# Reviewing a two-helix minibinder against a fly cystatin-domain protein

A tryptophan on an exposed loop is the most distinctive feature of this site: broad, flat and greasy, yet still able to hydrogen-bond. It belongs to a cystatin domain-containing protein from Muscinae, the target throughout this review. Around it lie small hydrophobic residues, several arginines and a lone glutamate.

Every structure here is computed, and so is every outcome: a change in binding means a shift in how a structure prediction model rated the interface, not a laboratory measurement.

Target sequence: MKVWIFLGFCMAMAMASQPPISGGITSVRNLKEAEKELNASLAKLATGDGPRYRLVKIYSATRQVVAGRKSEIVADLVDNNGKTKKCNVTIWSRPWLPDGIEVTFRCDGEQKLTRKHSA

Starting binder, 73 residues: SEEIAREYARQAPEIFRIMQAEFERQVRIRRRRAAESGMSEEALRRDLERLGEAIVRFYLDTLRLLAEDLLAQ

Co-folded model of the target and the binder:
């Protein structure tokens, strides 16, 4: 079945929709998925413009469906100097865009750092 | 459980509407860019097909993550 037929039906239903909605923020209960997502981004960034962090521990994560999907992950990351830092990492995934994964690091004692990479 | 099915049934249509709105927005942007750049109708059609495929894949992956989170209780 072609994607166009499915999306054509969905577009017709959307025209009947009421006011625009945004997804609520939900807690991620399966931290293994958050671990997989964050490690994938850390690996992509390490082979590019950096930073080069390794994941130590995830404390919590949330997910929100927006235009795309936004995860907030509270984790301990270690840098190449061996310094462990507690970070709030936001990963905004829009894989239909070029370099559509945007990662923002907000680590204790450091300035915010934003990077993008491909899906 | 019945609680899991109810929560999934509550969230899945909302996710669908959000992704539909993003698809429609992207179609508008890409049609406008194509007109401004003189892109052929065939190239635009292929681009919109790839967009649709990417959005459907993303939607299904998002539903999988929702189901896994609900089952991890």
């Amino acid at each position: 079945m072609k994607v166009w037929i499915f999306l054509g039906f969905c577009m017709a239903m959307a025209m009947a929709s009421q006011p625009p909605i945004s997804g609520g923020i939900t807690s991620v209960r399966n931290l293994k998925e958050a671990e997989k997502e964050l490690n994938a981004s850390l690996a992509k960034l390490a082979t590019g413009d950096g930073p080069r962090y390794r994941l130590v521990k995830i404390y919590s994560a949330t997910r929100q469906v927006v235009a795309g999907r936004k995860s907030e992950i509270v984790a301990d990351l270690v840098d190449n100097n061996g310094k462990t830092k507690k970070c709030n990492v936001t990963i905004w995934s829009r894989p239909w865009l070029p370099d559509g994964i945007e990662v923002t690091f907000r680590c204790d004692g450091e300035q915010k750092l934003t990077r993008k990479h491909s899906a | 459980s019945e609680e899991i099915a109810r929560e999934y049934a509550r969230q899945a249509p909302e996710i669908f509407r959000i992704m539909q709105a993003e698809f429609e927005r992207q179609v508008r942007i890409r049609r406008r860019r194509a007109a401004e750049s003189g892109m052929s109708e065939e190239a635009l059609r292929r681009d919109l097909e790839r967009l649709g495929e990417a959005i459907v894949r993303f939607y299904l992956d998002t539903l999988r993550l929702l189901a896994e989170d609900l089952l991890a209780q």

The tryptophan is W96 of the target. In the starting model, binder helix 1 reached it through M19, E22, Q26 and R30, and helix 2 through L51, A54, I55 and F58. Further along helix 2, D61 and D69 paired with the target arginines R69 and R63. Each design below was built on the template, meaning the best design so far, and was compared with it.

## Design 1: F16L

This edit on helix 1 was predicted to leave binding essentially unchanged, so the template stayed as it was. F16 had rested against the target's F6 and C10. L16 touched M13 instead, while neighboring R17 met P19. A likely reason for the small effect is that one hydrophobic side chain replaced another.

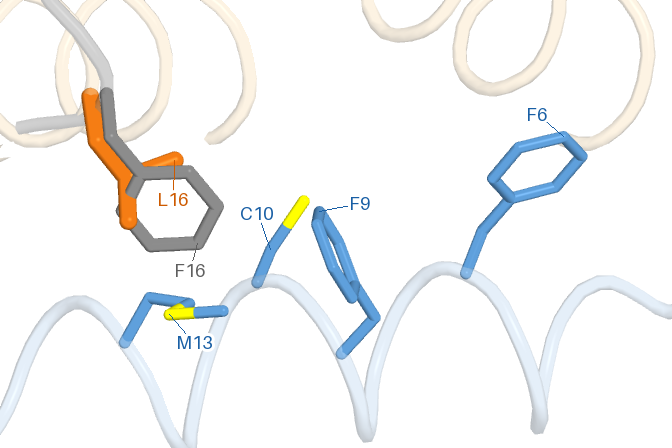
Close-up of F16L near target residues F6, F9, C10 and M13, with the old side chain in gray, the new one in orange and the target's residues in blue. Here and below, any dashes link polar atoms that lie close in one sampled model; the discussion ignores those that don't recur across predictions.

## Design 2: E14Y and E22Q

Together, these helix 1 edits were predicted to weaken binding, and the template was kept. E14 had only been near the target's I21, whereas Y14 lay against I21 and G23. E22 had both touched and hydrogen-bonded W96; Q22 kept the touch, added A67 and lost the hydrogen bond. The binder also moved, gaining an R10 hydrogen bond to S22 but costing I18 its contacts with I21 and S22, and D69 its salt bridge with R63. Losing that charge pair may have contributed, but the two edits cannot be separated.

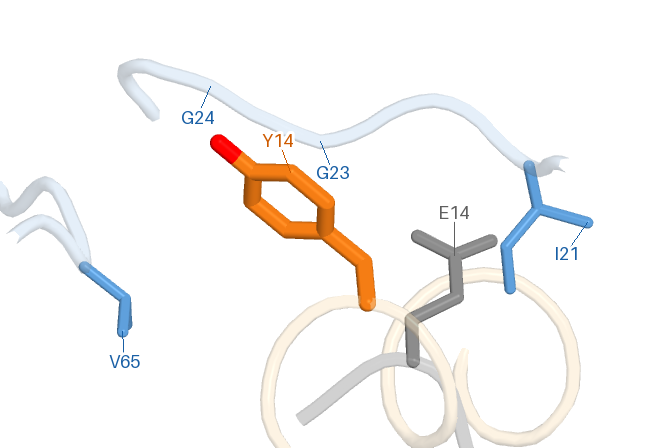
Close-up of E14Y beside target residues I21, G23, G24 and V65.

## Design 3: M19W and L65D

The pair, one edit on each helix, was predicted to make no real difference, and the template did not change. M19 had touched W96, but W19 found no lasting partner on the target. L65 had lain against E33, R63 and R69; D65 was only loosely near R63. As the binder resettled, A54 lost W96 and F58 lost S93, while Y59 gained hydrogen bonds to the backbone of V66 and G68. Those new polar contacts may have offset the losses.

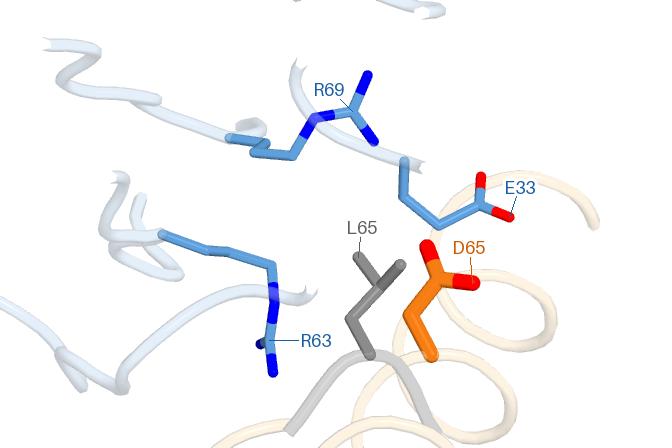
Close-up of L65D beside target residues E33, R63 and R69.

## Design 4: E49T and D69Q

Binding was predicted to weaken with these two helix 2 edits, which were not carried forward. E49 had touched and hydrogen-bonded the target's W4, and T49 did neither. D69 had joined a hydrogen bond to the backbone of N30 with a salt bridge to R63. Q69 hydrogen-bonded R63 and the backbone of S27, but a neutral side chain cannot form a salt bridge, which may be part of the cost. R64 also lost its salt bridge with E33, so the blame cannot be assigned to either edit.

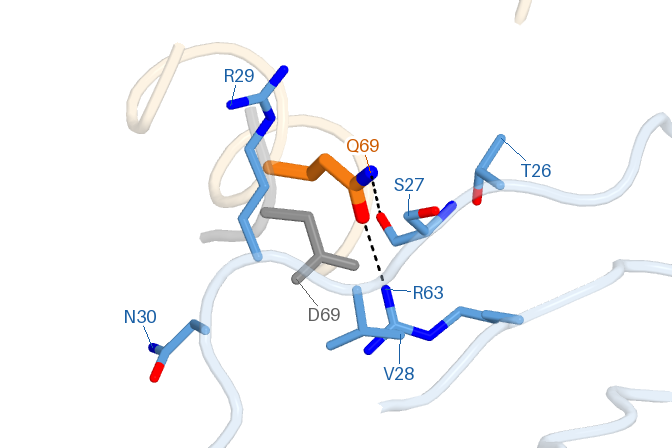
Close-up of D69Q beside target residues T26, S27, V28, R29, N30 and R63.

## Design 5: E22M and E24L

This helix 1 pair was predicted to weaken binding, leaving the template in place. M22 still lay against W96 and reached A67 and G68 as well, but the hydrogen bond made by E22 was gone. At position 24, contact moved from the target's M11 to M15. I18 lost V66, and M19 lost W96. Methionine's side chain cannot replace glutamate's charge or its hydrogen bond to W96, which may explain some of the drop, though the edits were tested only together.

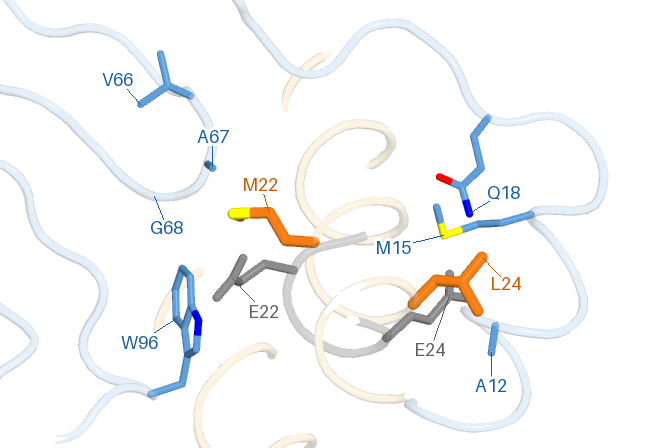
Close-up of E22M and E24L beside target residues A12, M15, Q18, V66, A67, G68 and W96.

## Design 6: Q20L and D69Q

With one edit on each helix, this design was predicted to weaken binding and was set aside. Q20 had touched C10 and A14 and hydrogen-bonded the backbone of C10; L20 held on to none of that. Q69 formed hydrogen bonds to the backbone of S27 and R29, but the salt bridge from D69 to R63 disappeared. The whole binder shifted too. Loss of the charge pair is again a plausible factor, though not one this pairing can isolate.

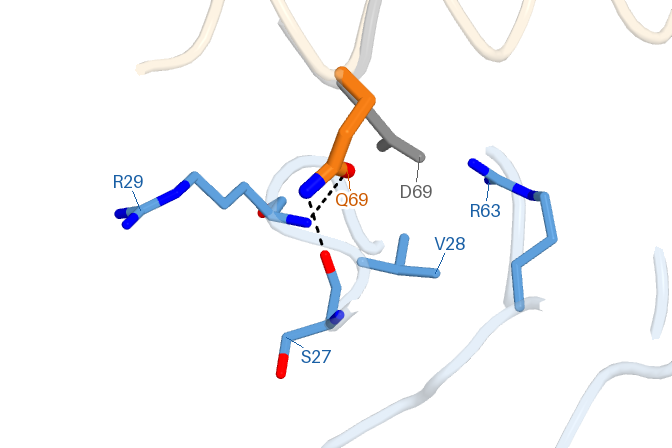
Close-up of D69Q beside target residues S27, V28, R29 and R63, with the old binder laid onto the new pose.

## Design 7: E22I and L65F

These edits, on helix 1 and helix 2, were predicted to weaken binding severely, and the template stood. In the template, E22 hydrogen-bonded W96, while L65 lay against E33, R63 and R69. The model did not settle on a reliable placement for the edited binder, so its new contacts cannot be read. Isoleucine has no polar group to replace E22's hydrogen bond, but how much that mattered, and what F65 did, remain open.

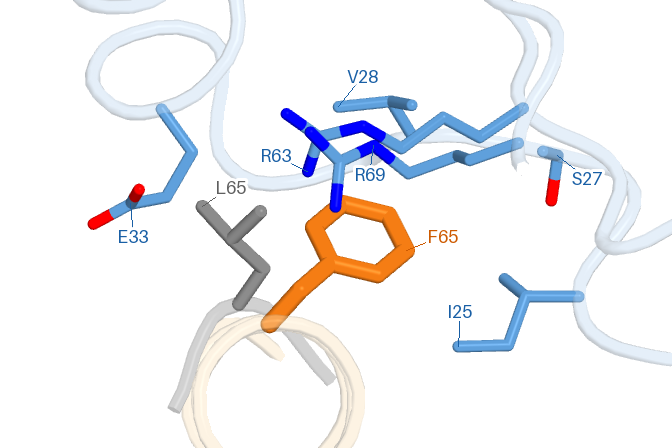
Close-up of L65F beside target residues I25, S27, V28, E33, R63 and R69.

## Design 8: D69F

On its own, this edit near the end of helix 2 was predicted to weaken binding by a large margin, and it was dropped. D69 had paired with R63 and hydrogen-bonded the backbone of N30. Here too the predicted placement was unreliable, so no contacts can be given for F69. The likely problem is that phenylalanine offers no negative charge to this arginine-rich edge. As a single edit, it does tie the loss to position 69.

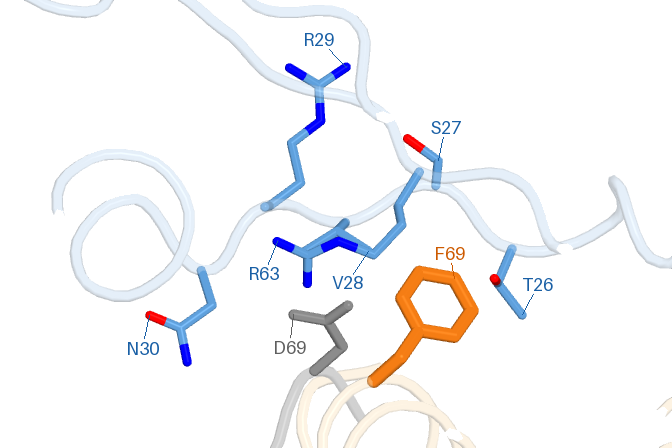
Close-up of D69F beside target residues T26, S27, V28, R29, N30 and R63.

## Design 9: Q20H

Changing this helix 1 residue was predicted to have almost no effect on binding, and the template was retained. Q20 had touched C10 and A14, with a hydrogen bond to the backbone of C10. H20 kept no lasting contact with the target. The simplest inference is that Q20's contacts counted for little in the prediction.

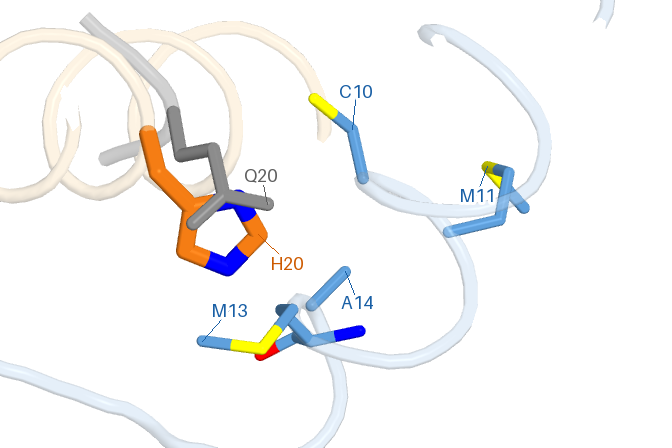
Close-up of Q20H beside target residues C10, M11, M13 and A14.

## Design 10: I15Y

This helix 1 edit was predicted to strengthen binding, and it became the new template. I15 had rested against V65 of the target, and so did Y15. The binder shifted around it: T62 now lay against R69 and L66 against T26, while A54 left W96 and R64 lost its salt bridge with E33. Tyrosine's larger, aromatic side chain may simply cover V65 better, with the shift possibly helping as well.

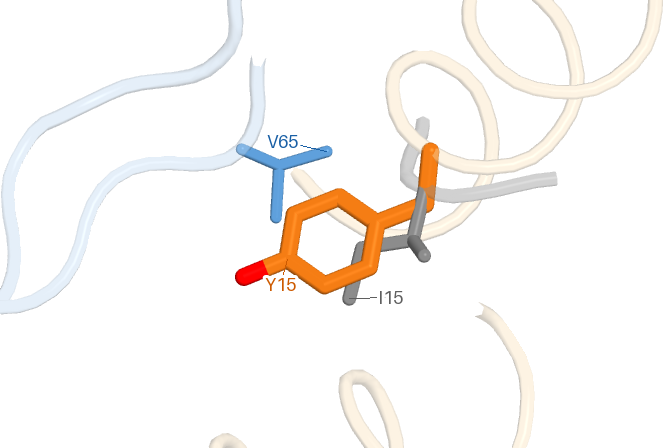
Close-up of I15Y beside target residue V65.

## Design 11: Y59S

Here, an edit on helix 2 was predicted to leave binding much as it was, and the template was unchanged. Neither Y59 in the template nor S59 in the new model made a lasting contact with the target. Removing a side chain that was not engaged would be expected to matter little, at least in this placement of the binder.

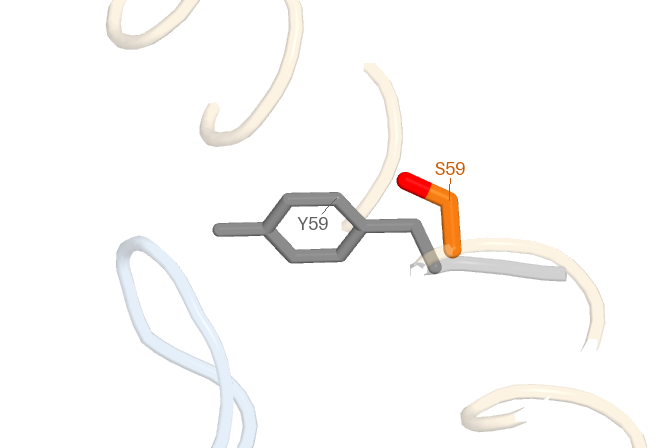
Close-up of Y59S with the old binder laid onto the new pose and no target residue close enough to be drawn.

## Design 12: M19N and I55F

Combined, these edits on helix 1 and helix 2 were predicted to weaken binding, so neither was kept. M19 had been idle in the new template, whereas N19 hydrogen-bonded the backbone of V66 and G68. F55 touched W96 just as I55 had. The binder moved, however: A54 regained W96 and D69 the backbone of N30, but F58 lost S93, T62 no longer lay against R69, and L66 left T26. Those losses along helix 2 may have outweighed the gains.

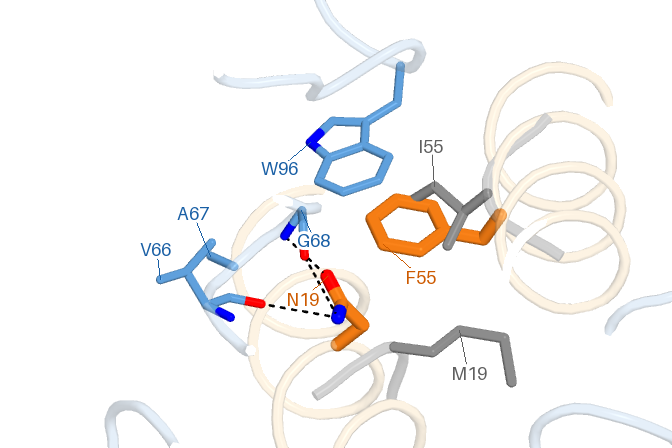
Close-up of M19N and I55F beside target residues V66, A67, G68 and W96, with the old binder laid onto the new pose.

## Design 13: E22Q and Q73N

This pair was predicted to weaken binding heavily, and the template remained. On helix 1, Q22 still lay against A67 and W96 but lost the hydrogen bond to W96. In the tail, N73 touched R29 as Q73 had. The binder shifted, bringing P13, E14 and F16 against M15, I21 and A12, while L66 left T26 and A72 left R29. The missing hydrogen bond may have contributed, but the contacts do not account for so large a drop.

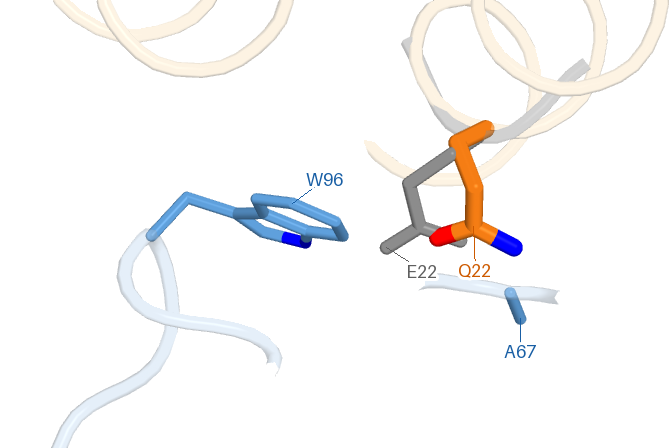
Close-up of E22Q beside target residues A67 and W96, with the old binder laid onto the new pose.

## Design 14: Q73E

At the binder's last residue, this edit was predicted to bring no meaningful change in binding, and the template carried on. Both Q73 and E73 lay against the target's R29. Glutamate has the opposite charge to arginine, yet no salt bridge appeared in the model, which fits the flat result.

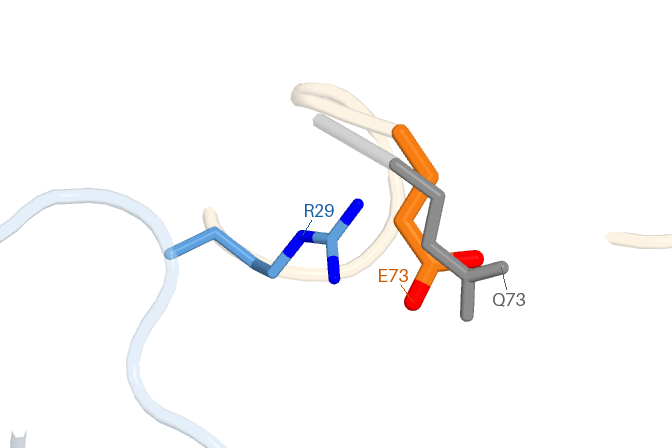
Close-up of Q73E beside target residue R29.

## Design 15: E22Y

By itself, this helix 1 edit was predicted to weaken binding greatly, and it was rejected. Y22 kept every direct partner of E22, touching A67 and W96 and hydrogen-bonding W96. The losses came nearby: Q26 left W96, R30 lost its hydrogen bond to the backbone of W96, and L66 left T26. The bulkier tyrosine may have disturbed the neighbors that help hold the tryptophan.

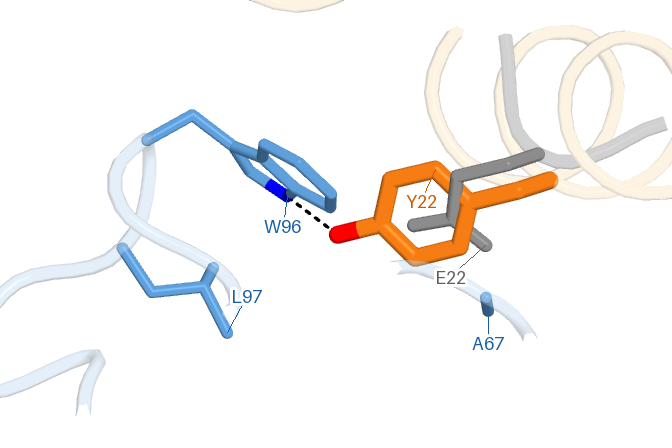
Close-up of E22Y beside target residues A67, W96 and L97, with the old binder laid onto the new pose.

## Design 16: G52A and T62E

These two helix 2 edits were together predicted to strengthen binding, and both passed into the new template. Neither G52 nor A52 touched the target. T62 had touched and hydrogen-bonded R69; E62 formed a salt bridge with R69 and also lay against V65. F58 lost S93 and L66 lost T26. Opposite charges meeting at R69 offer a sensible explanation, though any contribution from A52 was not tested separately.

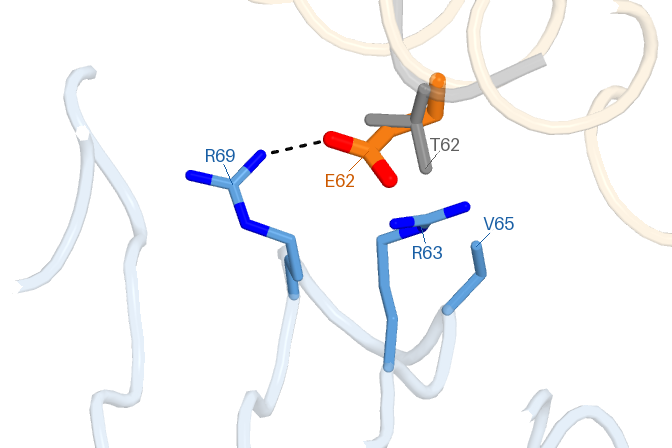
Close-up of T62E beside target residues R63, V65 and R69.

## Design 17: Q11R and E62N

With one edit on each helix, this design was predicted to weaken binding, and the template held. Q11 had been only loosely near I21, while R11 hydrogen-bonded T26. N62 kept a hydrogen bond to R69 but lost the salt bridge and the contact with V65. The binder shifted, D69 gained a hydrogen bond to the backbone of R29, and Y59 left W96. Loss of the negative charge facing R69 probably mattered, though Q11R changed at the same time.

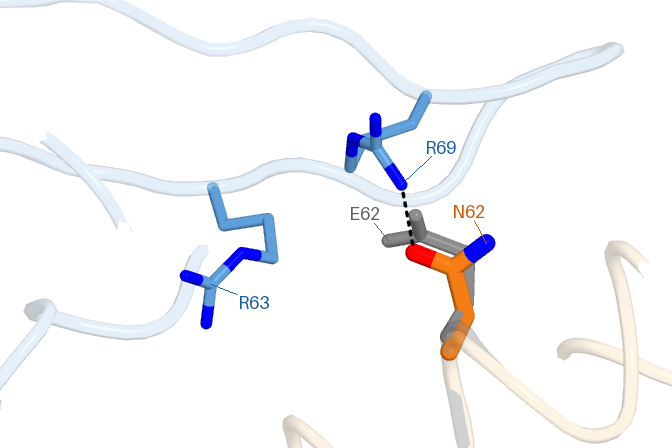
Close-up of E62N beside target residues R63 and R69, with the old binder laid onto the new pose.

## The best design

The overall best was design 16, which carries I15Y, G52A and T62E. It was predicted to bind far more strongly than the starting binder, and its modelled interface was confident.

Final binder: SEEIAREYARQAPEYFRIMQAEFERQVRIRRRRAAESGMSEEALRRDLERLAEAIVRFYLDELRLLAEDLLAQ

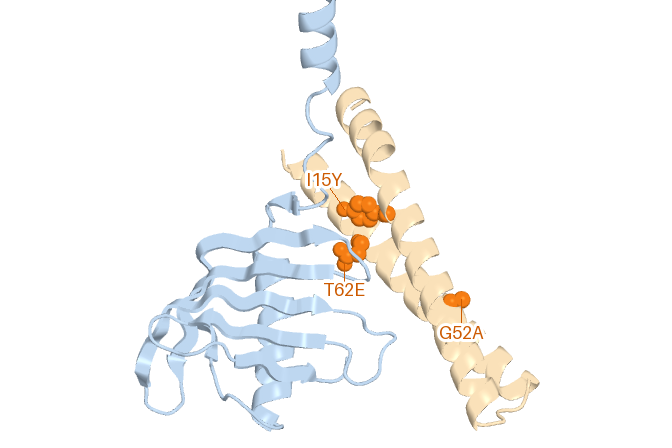
The whole final complex, with the target in pale blue, the binder in pale orange and the side chains that differ from the start shown as orange spheres.

## What this target wants from a binder

The predictions favor a binder that surrounds W96 from both helices. In the final model, L51, I55, F58 and Y59 supply hydrophobic and aromatic contact, while E22, Q26 and R30 add contact or hydrogen bonds. Position 22 favors glutamate: glutamine, methionine, isoleucine and tyrosine were all predicted to be worse, although only tyrosine was tested alone. Touching W96, or even hydrogen-bonding it, was not enough.

The target's arginines favor acids. D69 faces R63; phenylalanine there was strongly unfavorable by itself, and glutamine fared poorly in both pairings. At position 62, glutamate opposite R69 looks better than threonine or asparagine, but each comparison included a second edit. Beside V65, position 15 favors tyrosine over isoleucine, on the evidence of a single edit.

Positions 16, 20 and 73 tolerated single changes, so they seem freer to vary. Y59 calls for more care: serine was neutral in an earlier template, but in the final model Y59 touches V65 and W96 and hydrogen-bonds the backbone of V66 and G68. Position 65 remains unsettled because both of its edits had partners.

The predictions advise against neutralizing the acids at 22 and 69, and against judging an edit by its own contacts alone, since shifts elsewhere often accompanied a loss. Two like-charge approaches remain untested: binder R25 near R94, and binder E68 near E33.